Substitutions in a nanobody directed at YtrA

The target is the HTH-type transcriptional repressor YtrA from a Verrucomicrobiota bacterium.

Target sequence: MTAMLRIDLASSVPVYEQIADGLRAEFVAATFQPGERLPTVRALAIDLGIHHNTVAQAYRQLAAEGWIELRRHHGAMAKPRSLPATPATSPDLFTRSLRELLAKALAGGVSRGLLARELSNAARRLDEGGL

Starting nanobody, numbered sequentially along the chain: QVQLVESGGGLVQAGGSLRLSCVVSGSGFRIYSMGWYRQAPGKQRELVAAIYDDGELNYVDSVKGRFTISKDNAKKTVYLQMNSLKPEDTADYFCNLKAGFRDLQWVWGQGTQVTVSS

Here is the predicted structure of the unmutated complex.
């Protein structure tokens, strides 16, 4: 089973946000455990084909949010996580955002069958503890 | 395309030893880290040991001194030598690869069961 972080340069989402979002998903999926090292800023920038400052910005944002600890010689390290006592995102906001995403995909020509299959696959991954 | 195949699990008595192997298939990628994780029923997957691209090792405290991670680059294999096994080591053990290949990939094996009886 392979999960990946890909950068979409055509997206309206800034690249540093795409990196941060992808890594948050992997922290939730327990791909990185407390005390594990992340790739160095330089190494990740080379592999993603982007400037190291963009990766550094994503790492600083994740550190500010408490997901990682920045280290000089070992890059970034995953931190222990505590779930918030109150969810930061309401279920209603999530539902609305999901509907908007599906509508945008349909308007862009993605088939209903593909979307339904992807949603089913995502549900299965959630049940298995992943994303 | 990268795939991982674990082997070496089984049933063993407390105090015994097992050696897990994880064979990496595929090429054209840069490995950031390889590691072993374990998951007991009803629990979250946890890190057991990792080896990074600079040779640094990381072990969870509960296995330090008992488990050793190592690799053989010629065979594209990572090993976990597990000595002085305890019943609390019982779990599914998964190999993990974090690699760069025009993207950042996280590859999991299918897992190999280790059962330690008293």

All structures and effects described here are computed, and none has been confirmed by experiment.

(1) L104I alters a CDR3 residue that rests against target P39 and L44 and forms a backbone hydrogen bond with target L5. Predicted binding is essentially unchanged, and leucine stays. Isoleucine keeps the backbone bond and contacts target L5, L44 and L48, although binder Y32 loses its bond to the target A43 backbone. This nonpolar patch appears to accept either aliphatic shape.

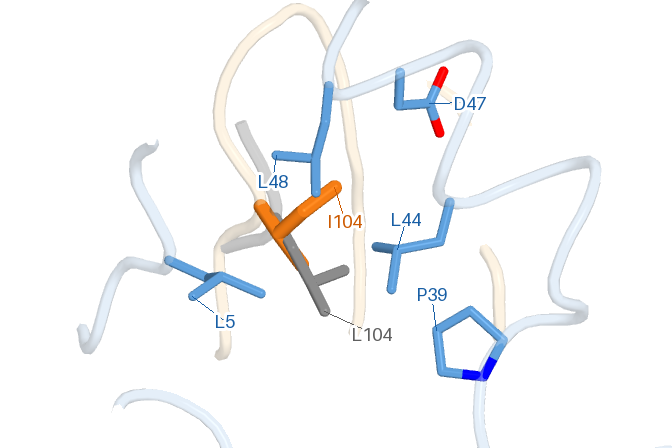
L104I near target L5, P39 and L44, with the old side chain gray, the new one orange and target residues blue. In every panel, a dashed line is a polar contact in that particular model; the discussion ignores those that don't recur across predictions.

(2) W106M replaces a CDR3 tryptophan that pairs with the backbone of target A3 and lies against A3, M4, L5, L23, E26, T31 and F32. The substitution is predicted to boost binding, and the variant becomes the parent sequence. Methionine contacts target M4 and T31 and pairs with the T2 backbone. Binder L104 gains a backbone bond to target M4 and binder Q105 reaches target M1, while binder W108 loses its bond to M1. A slimmer side chain may let CDR3 settle better along the target's N-terminal strand.

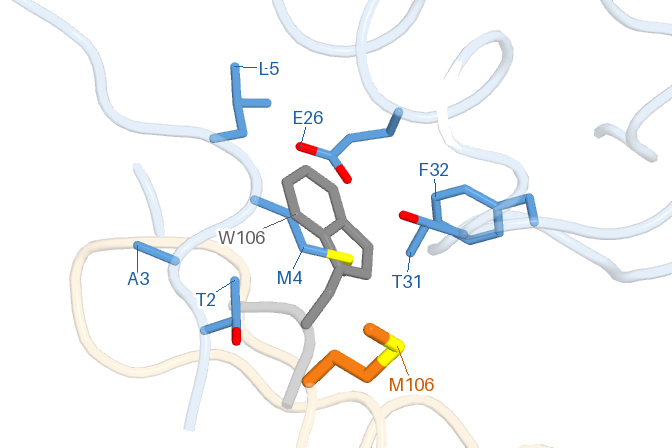
W106M with target T2, A3, M4, T31 and F32.

(3) R30D reverses the charge of a CDR1 residue that forms a salt bridge with target D47. Predicted binding is sharply diminished, and R30 is retained. No reliable binding arrangement emerges, probably because an attraction to D47 gives way to repulsion between carboxylates.

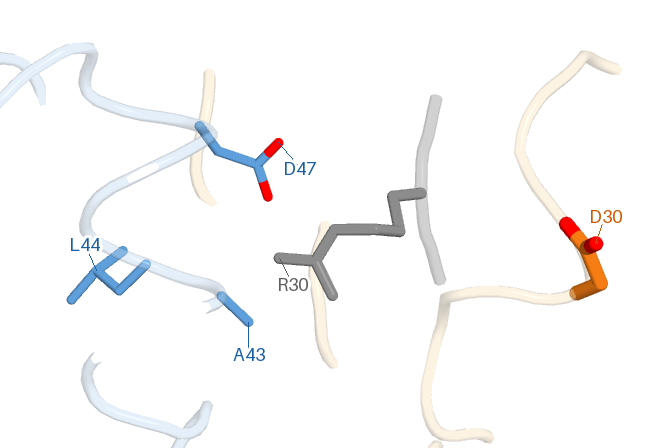
R30D overlaid on the parent's pose, near target A43, L44 and D47.

(4) G100D adds an acidic side chain in CDR3, where glycine only grazes target D47. This is predicted to diminish binding and is not kept. The aspartate presses against the like-charged D47, and hydrogen bonds from binder Y32 and L104 to the target A43 and L5 backbones disappear. Crowding is a likely cause, with repulsion perhaps adding to it.

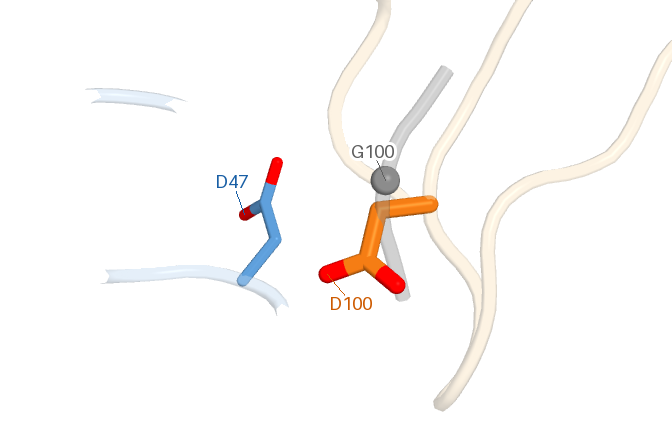
G100D beside target D47.

(5) Y52L changes a CDR2 tyrosine that lies against target R37 and hydrogen-bonds to its backbone. The variant is predicted to diminish binding greatly and is discarded. Its position on the target is uncertain. Leucine lacks both the hydroxyl and the flat ring, either of which may be needed to hold R37.

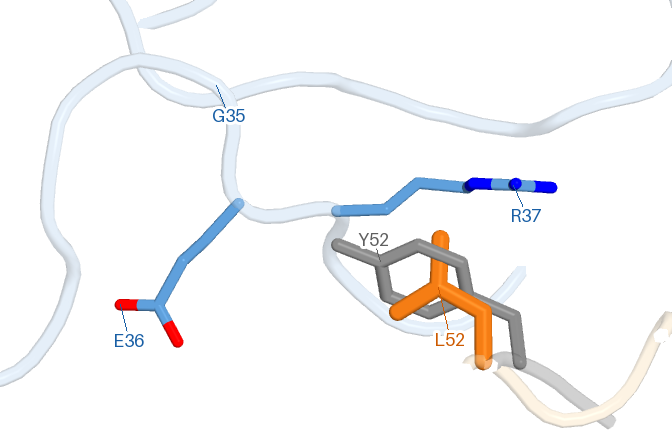
Y52L with target G35, E36 and R37.

(6) K98N shortens a CDR3 lysine that contacts target M4, T31 and F32 and forms a salt bridge with target E36. A large drop in binding is predicted, so lysine remains. The complex cannot be modelled reliably. Asparagine is polar but presumably lacks the reach and charge to engage E36.

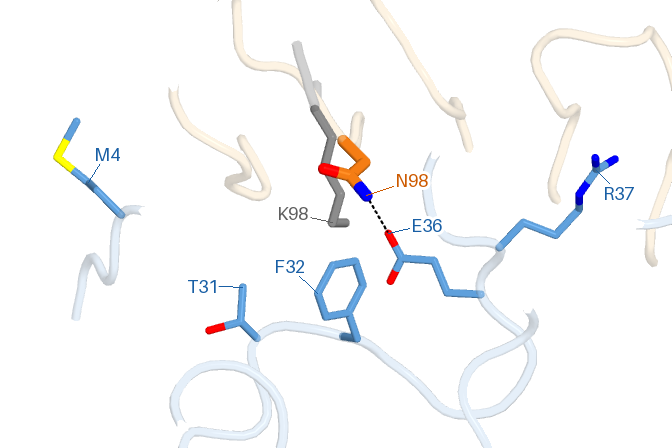
K98N among target M4, T31, F32 and E36.

(7) K98I puts a branched nonpolar residue in place of the same lysine, the partner of target E36. It too is predicted to diminish binding severely and is dropped. Again no dependable complex results. Since neither a neutral polar group nor a hydrocarbon serves, the site seems to need a positive charge on a long side chain.

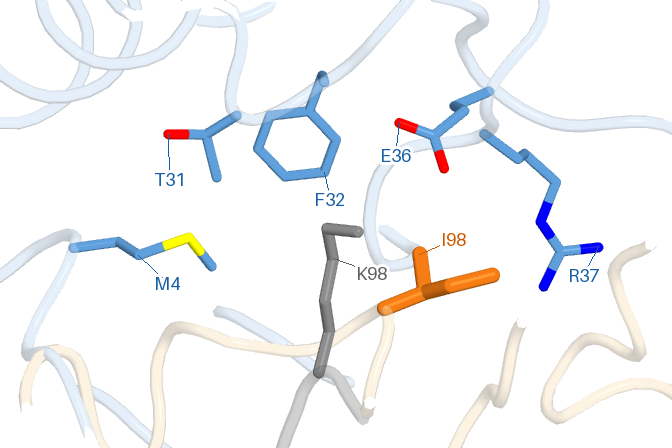
K98I overlaid on the parent's pose, among target M4, T31, F32 and E36.

(8) D54W exchanges a CDR2 aspartate that is salt-bridged to target R37. Predicted binding is diminished, and the parent sequence stands. Tryptophan lies against R37, but the salt bridges to it from both this position and binder D53 are gone. Aromatic contact apparently does not make up for the lost charge pairing.

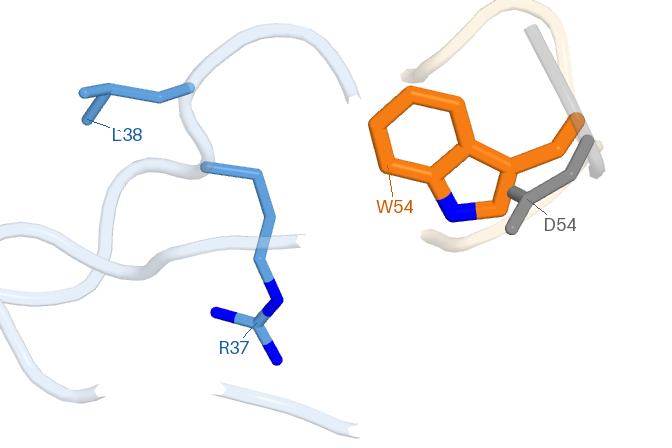
D54W next to target R37 and L38.

(9) R102K swaps basic residues at a CDR3 position that only brushes target D47 and L48. The prediction shows no appreciable change in binding, and arginine stays. The lysine forms a backbone hydrogen bond with D47 without evident benefit, suggesting a peripheral position.

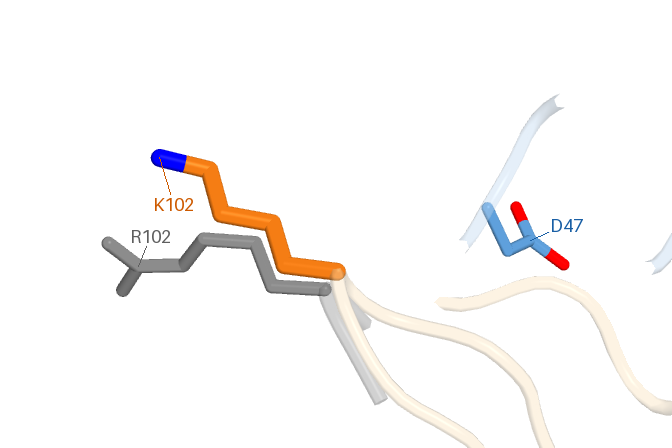
R102K near target D47.

(10) R102Y removes the charge from that arginine at the fringe of target D47 and L48. Binding is predicted to stay about level, and the variant is not adopted. Tyrosine makes the same glancing contact, so neither charge nor shape seems to matter much here.

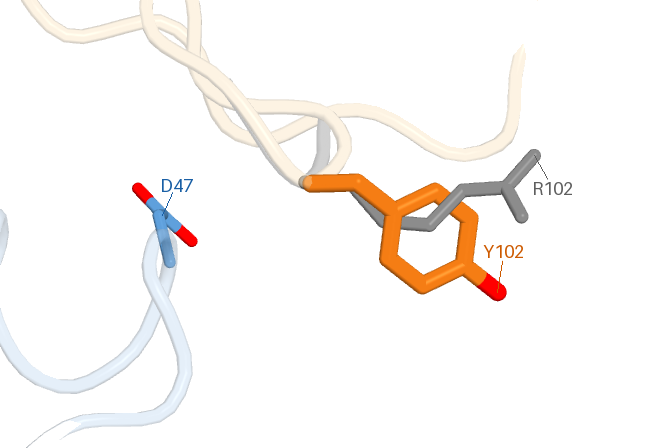
R102Y near target D47.

(11) N58T replaces a CDR2 asparagine that hydrogen-bonds to the backbone of target G35. It is predicted to boost binding and joins W106M in the parent sequence. Threonine only skims G35, while binder framework residue L47 gains contact with target Q33. The framework may sit more snugly against this loop, but the contacts do not fully explain the gain.

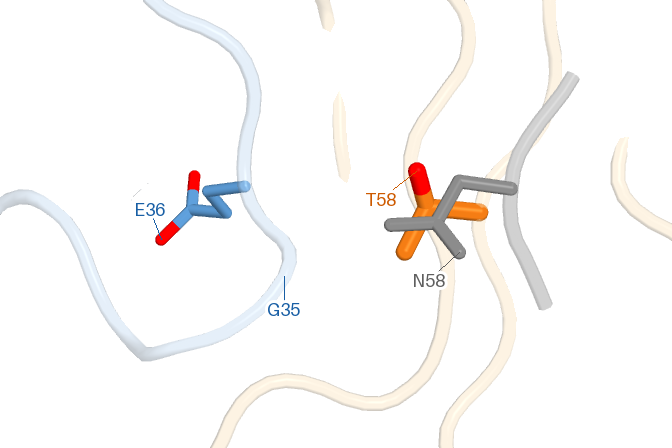
N58T beside target G35 and E36.

(12) Y32T removes a CDR1 ring that rests on target P39 and A43, from a residue that also hydrogen-bonds to the A43 backbone and to D47. Predicted binding falls steeply, and tyrosine is kept. Threonine scarcely reaches D47, and binder Q105 loses contact with target T2. A new backbone bond from binder R102 to D47 does not compensate. Threonine is probably too short to supply tyrosine's packing and hydrogen bonds.

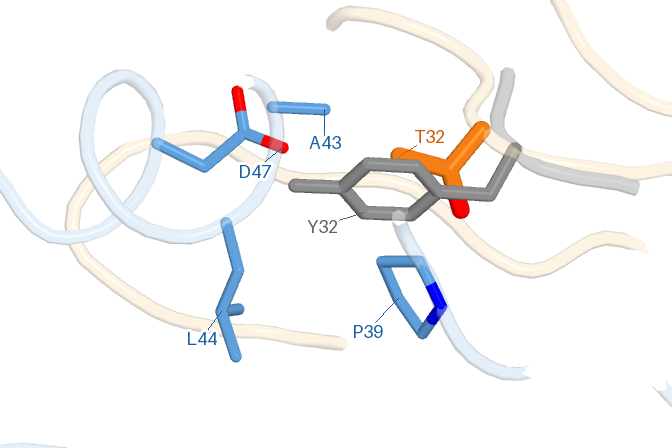
Y32T with target P39, A43, L44 and D47.

(13) D103G deletes a CDR3 side chain that contacts target R6 and forms a salt bridge with it. The change is predicted to boost binding and is carried forward with W106M/N58T. Glycine makes a backbone hydrogen bond with target D47. Binder F101 and M106 gain contact with target M1 and T2, respectively, and binder Q105 trades its T2 contact for a bond to the target A3 backbone. Binder K98 loses its packing against target T31. Glycine's flexibility may allow a loop shape worth more than the salt bridge.

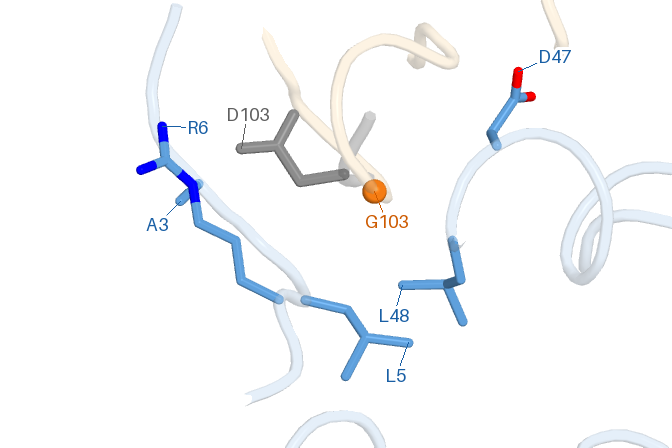
D103G with target A3, L5, R6 and D47.

(14) G100S places a small, neutral side chain where the CDR3 glycine just meets target D47. Binding is predicted to diminish, so glycine remains. Serine contacts D47 and binder L104 gains a bond to it, but the binder R30 salt bridge and G103 backbone bond to D47 are lost. So is a bond from binder D54 to target H74. Together with G100D, this suggests that even a small side chain disturbs the arrangement around D47, with or without a charge.

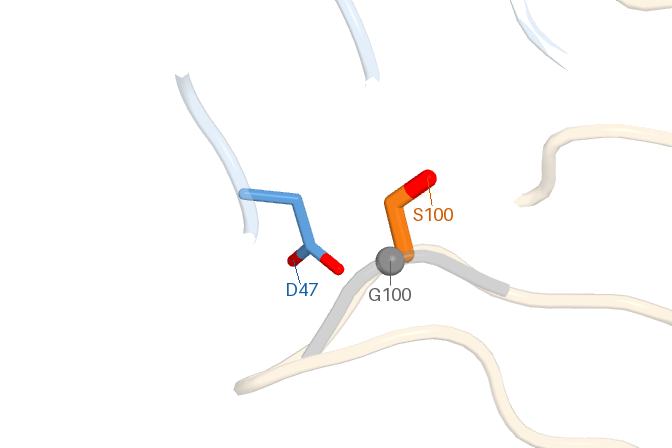
G100S beside target D47.

(15) M106W restores the original tryptophan where methionine contacts target T2, M4 and T31 and pairs with the T2 backbone. The reversion is predicted to diminish binding greatly and is rejected. Tryptophan moves the backbone pairing to target A3, contacts A3, M4, L5, E26 and T31, and hydrogen-bonds to E26. Despite some new contacts nearby, binder V2 and F29 lose target M1, and binder D54 loses target H74. The bulky ring plausibly forces a less favorable alignment of the target's strand.

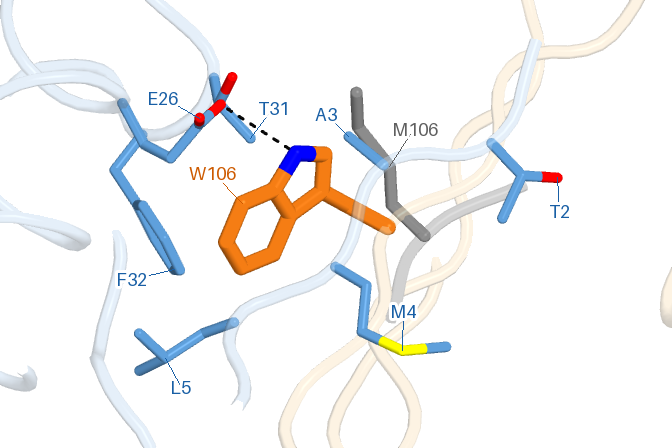
M106W with target T2, A3, M4, L5, E26 and T31.

(16) E56D shortens a CDR2 glutamate that forms salt bridges with target R37 and R71. Predicted binding is much the same, and glutamate stays. Aspartate keeps only the R37 bridge, and binder T58 gains contact with target G35. Binder D53, D54 and F101 lose their links to target R37, H74 and M1, respectively. These contacts seem dispensable, perhaps because acidic residues still engage R37.

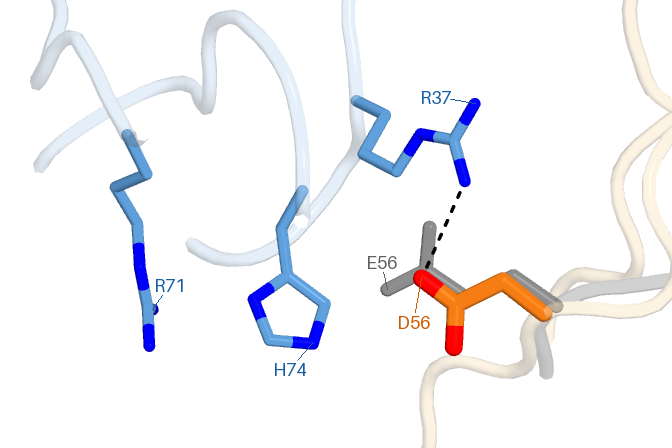
E56D with target R37, R71 and H74.

(17) L104N makes polar a CDR3 residue that sits against target M4, F32 and P39 and pairs with the M4 and L5 backbone. A steep loss of binding is predicted, and leucine is retained. Asparagine still bonds to that backbone and touches M4 and L5, but leaves F32 and P39. Binder V2 and F29 lose target M1, and binder L47 loses target Q33. Given the earlier tolerance of isoleucine, nonpolar character appears more important than exact shape.

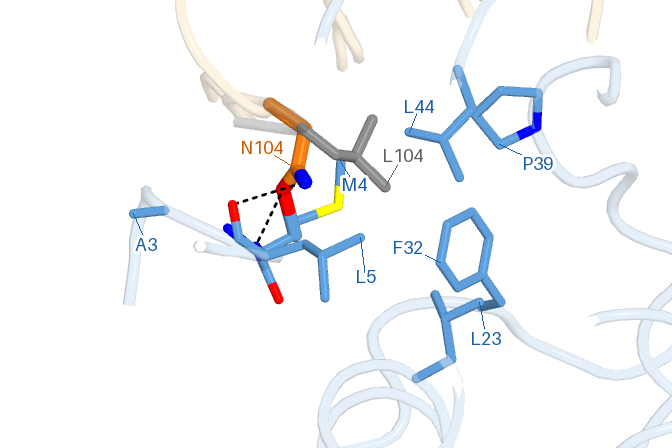
L104N among target M4, L5, F32 and P39.

(18) Y52E substitutes an acid for the CDR2 tyrosine that lies along target R37 and bonds to its backbone. This is predicted to diminish binding sharply and is not kept. Glutamate touches R37 but forms neither the backbone bond nor a salt bridge. Binder D53 loses its bridge to R37, binder K98 its bond to the target T31 backbone, and binder F29 its contact with target M1. As with Y52L, the missing ring and hydroxyl are the likely cause.

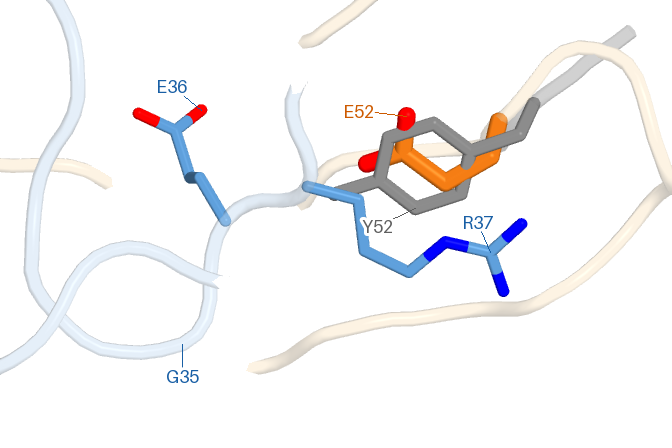
Y52E with target G35, E36 and R37.

The best design is W106M/N58T/D103G, which has a confidently modelled interface and is predicted to bind far better than the starting nanobody.

Final sequence: QVQLVESGGGLVQAGGSLRLSCVVSGSGFRIYSMGWYRQAPGKQRELVAAIYDDGELTYVDSVKGRFTISKDNAKKTVYLQMNSLKPEDTADYFCNLKAGFRGLQMVWGQGTQVTVSS

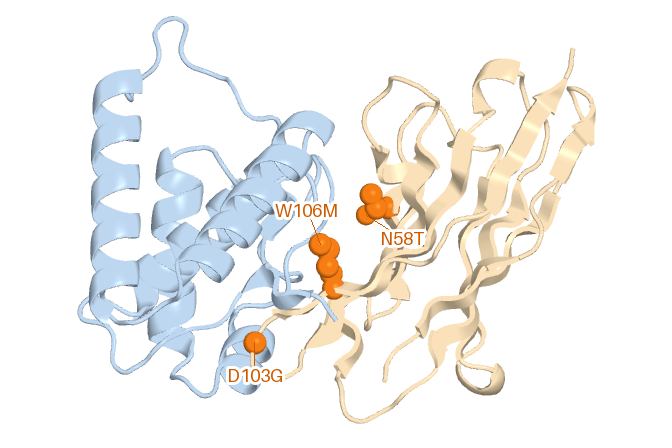
The final complex, with the target pale blue, the binder pale orange and the substituted side chains as orange spheres.

Against YtrA, the predictions favor long, basic side chains at binder positions 30 and 98, facing target D47 and E36. They favor tyrosine at binder 32, against target P39, A43 and D47, and at binder 52, along target R37. An acid at binder 54 also suits R37, and either acid serves at 56. Along the target's N-terminal strand, CDR3 is modelled to do best with backbone pairing, an aliphatic residue at 104 and methionine at 106. Glycine is preferred at binder 100 and 103 and threonine at 58, while 102 is permissive.

The predictions argue against acids at binder 30 or 100, even a small side chain at 100, tryptophan at 54 or 106, a polar residue at 104, and loss of K98 or either of the tyrosines at 32 and 52. Each computed gain gives up a contact that looks useful in isolation, so the fit of the whole loop appears to matter more than the number of contacts a side chain makes.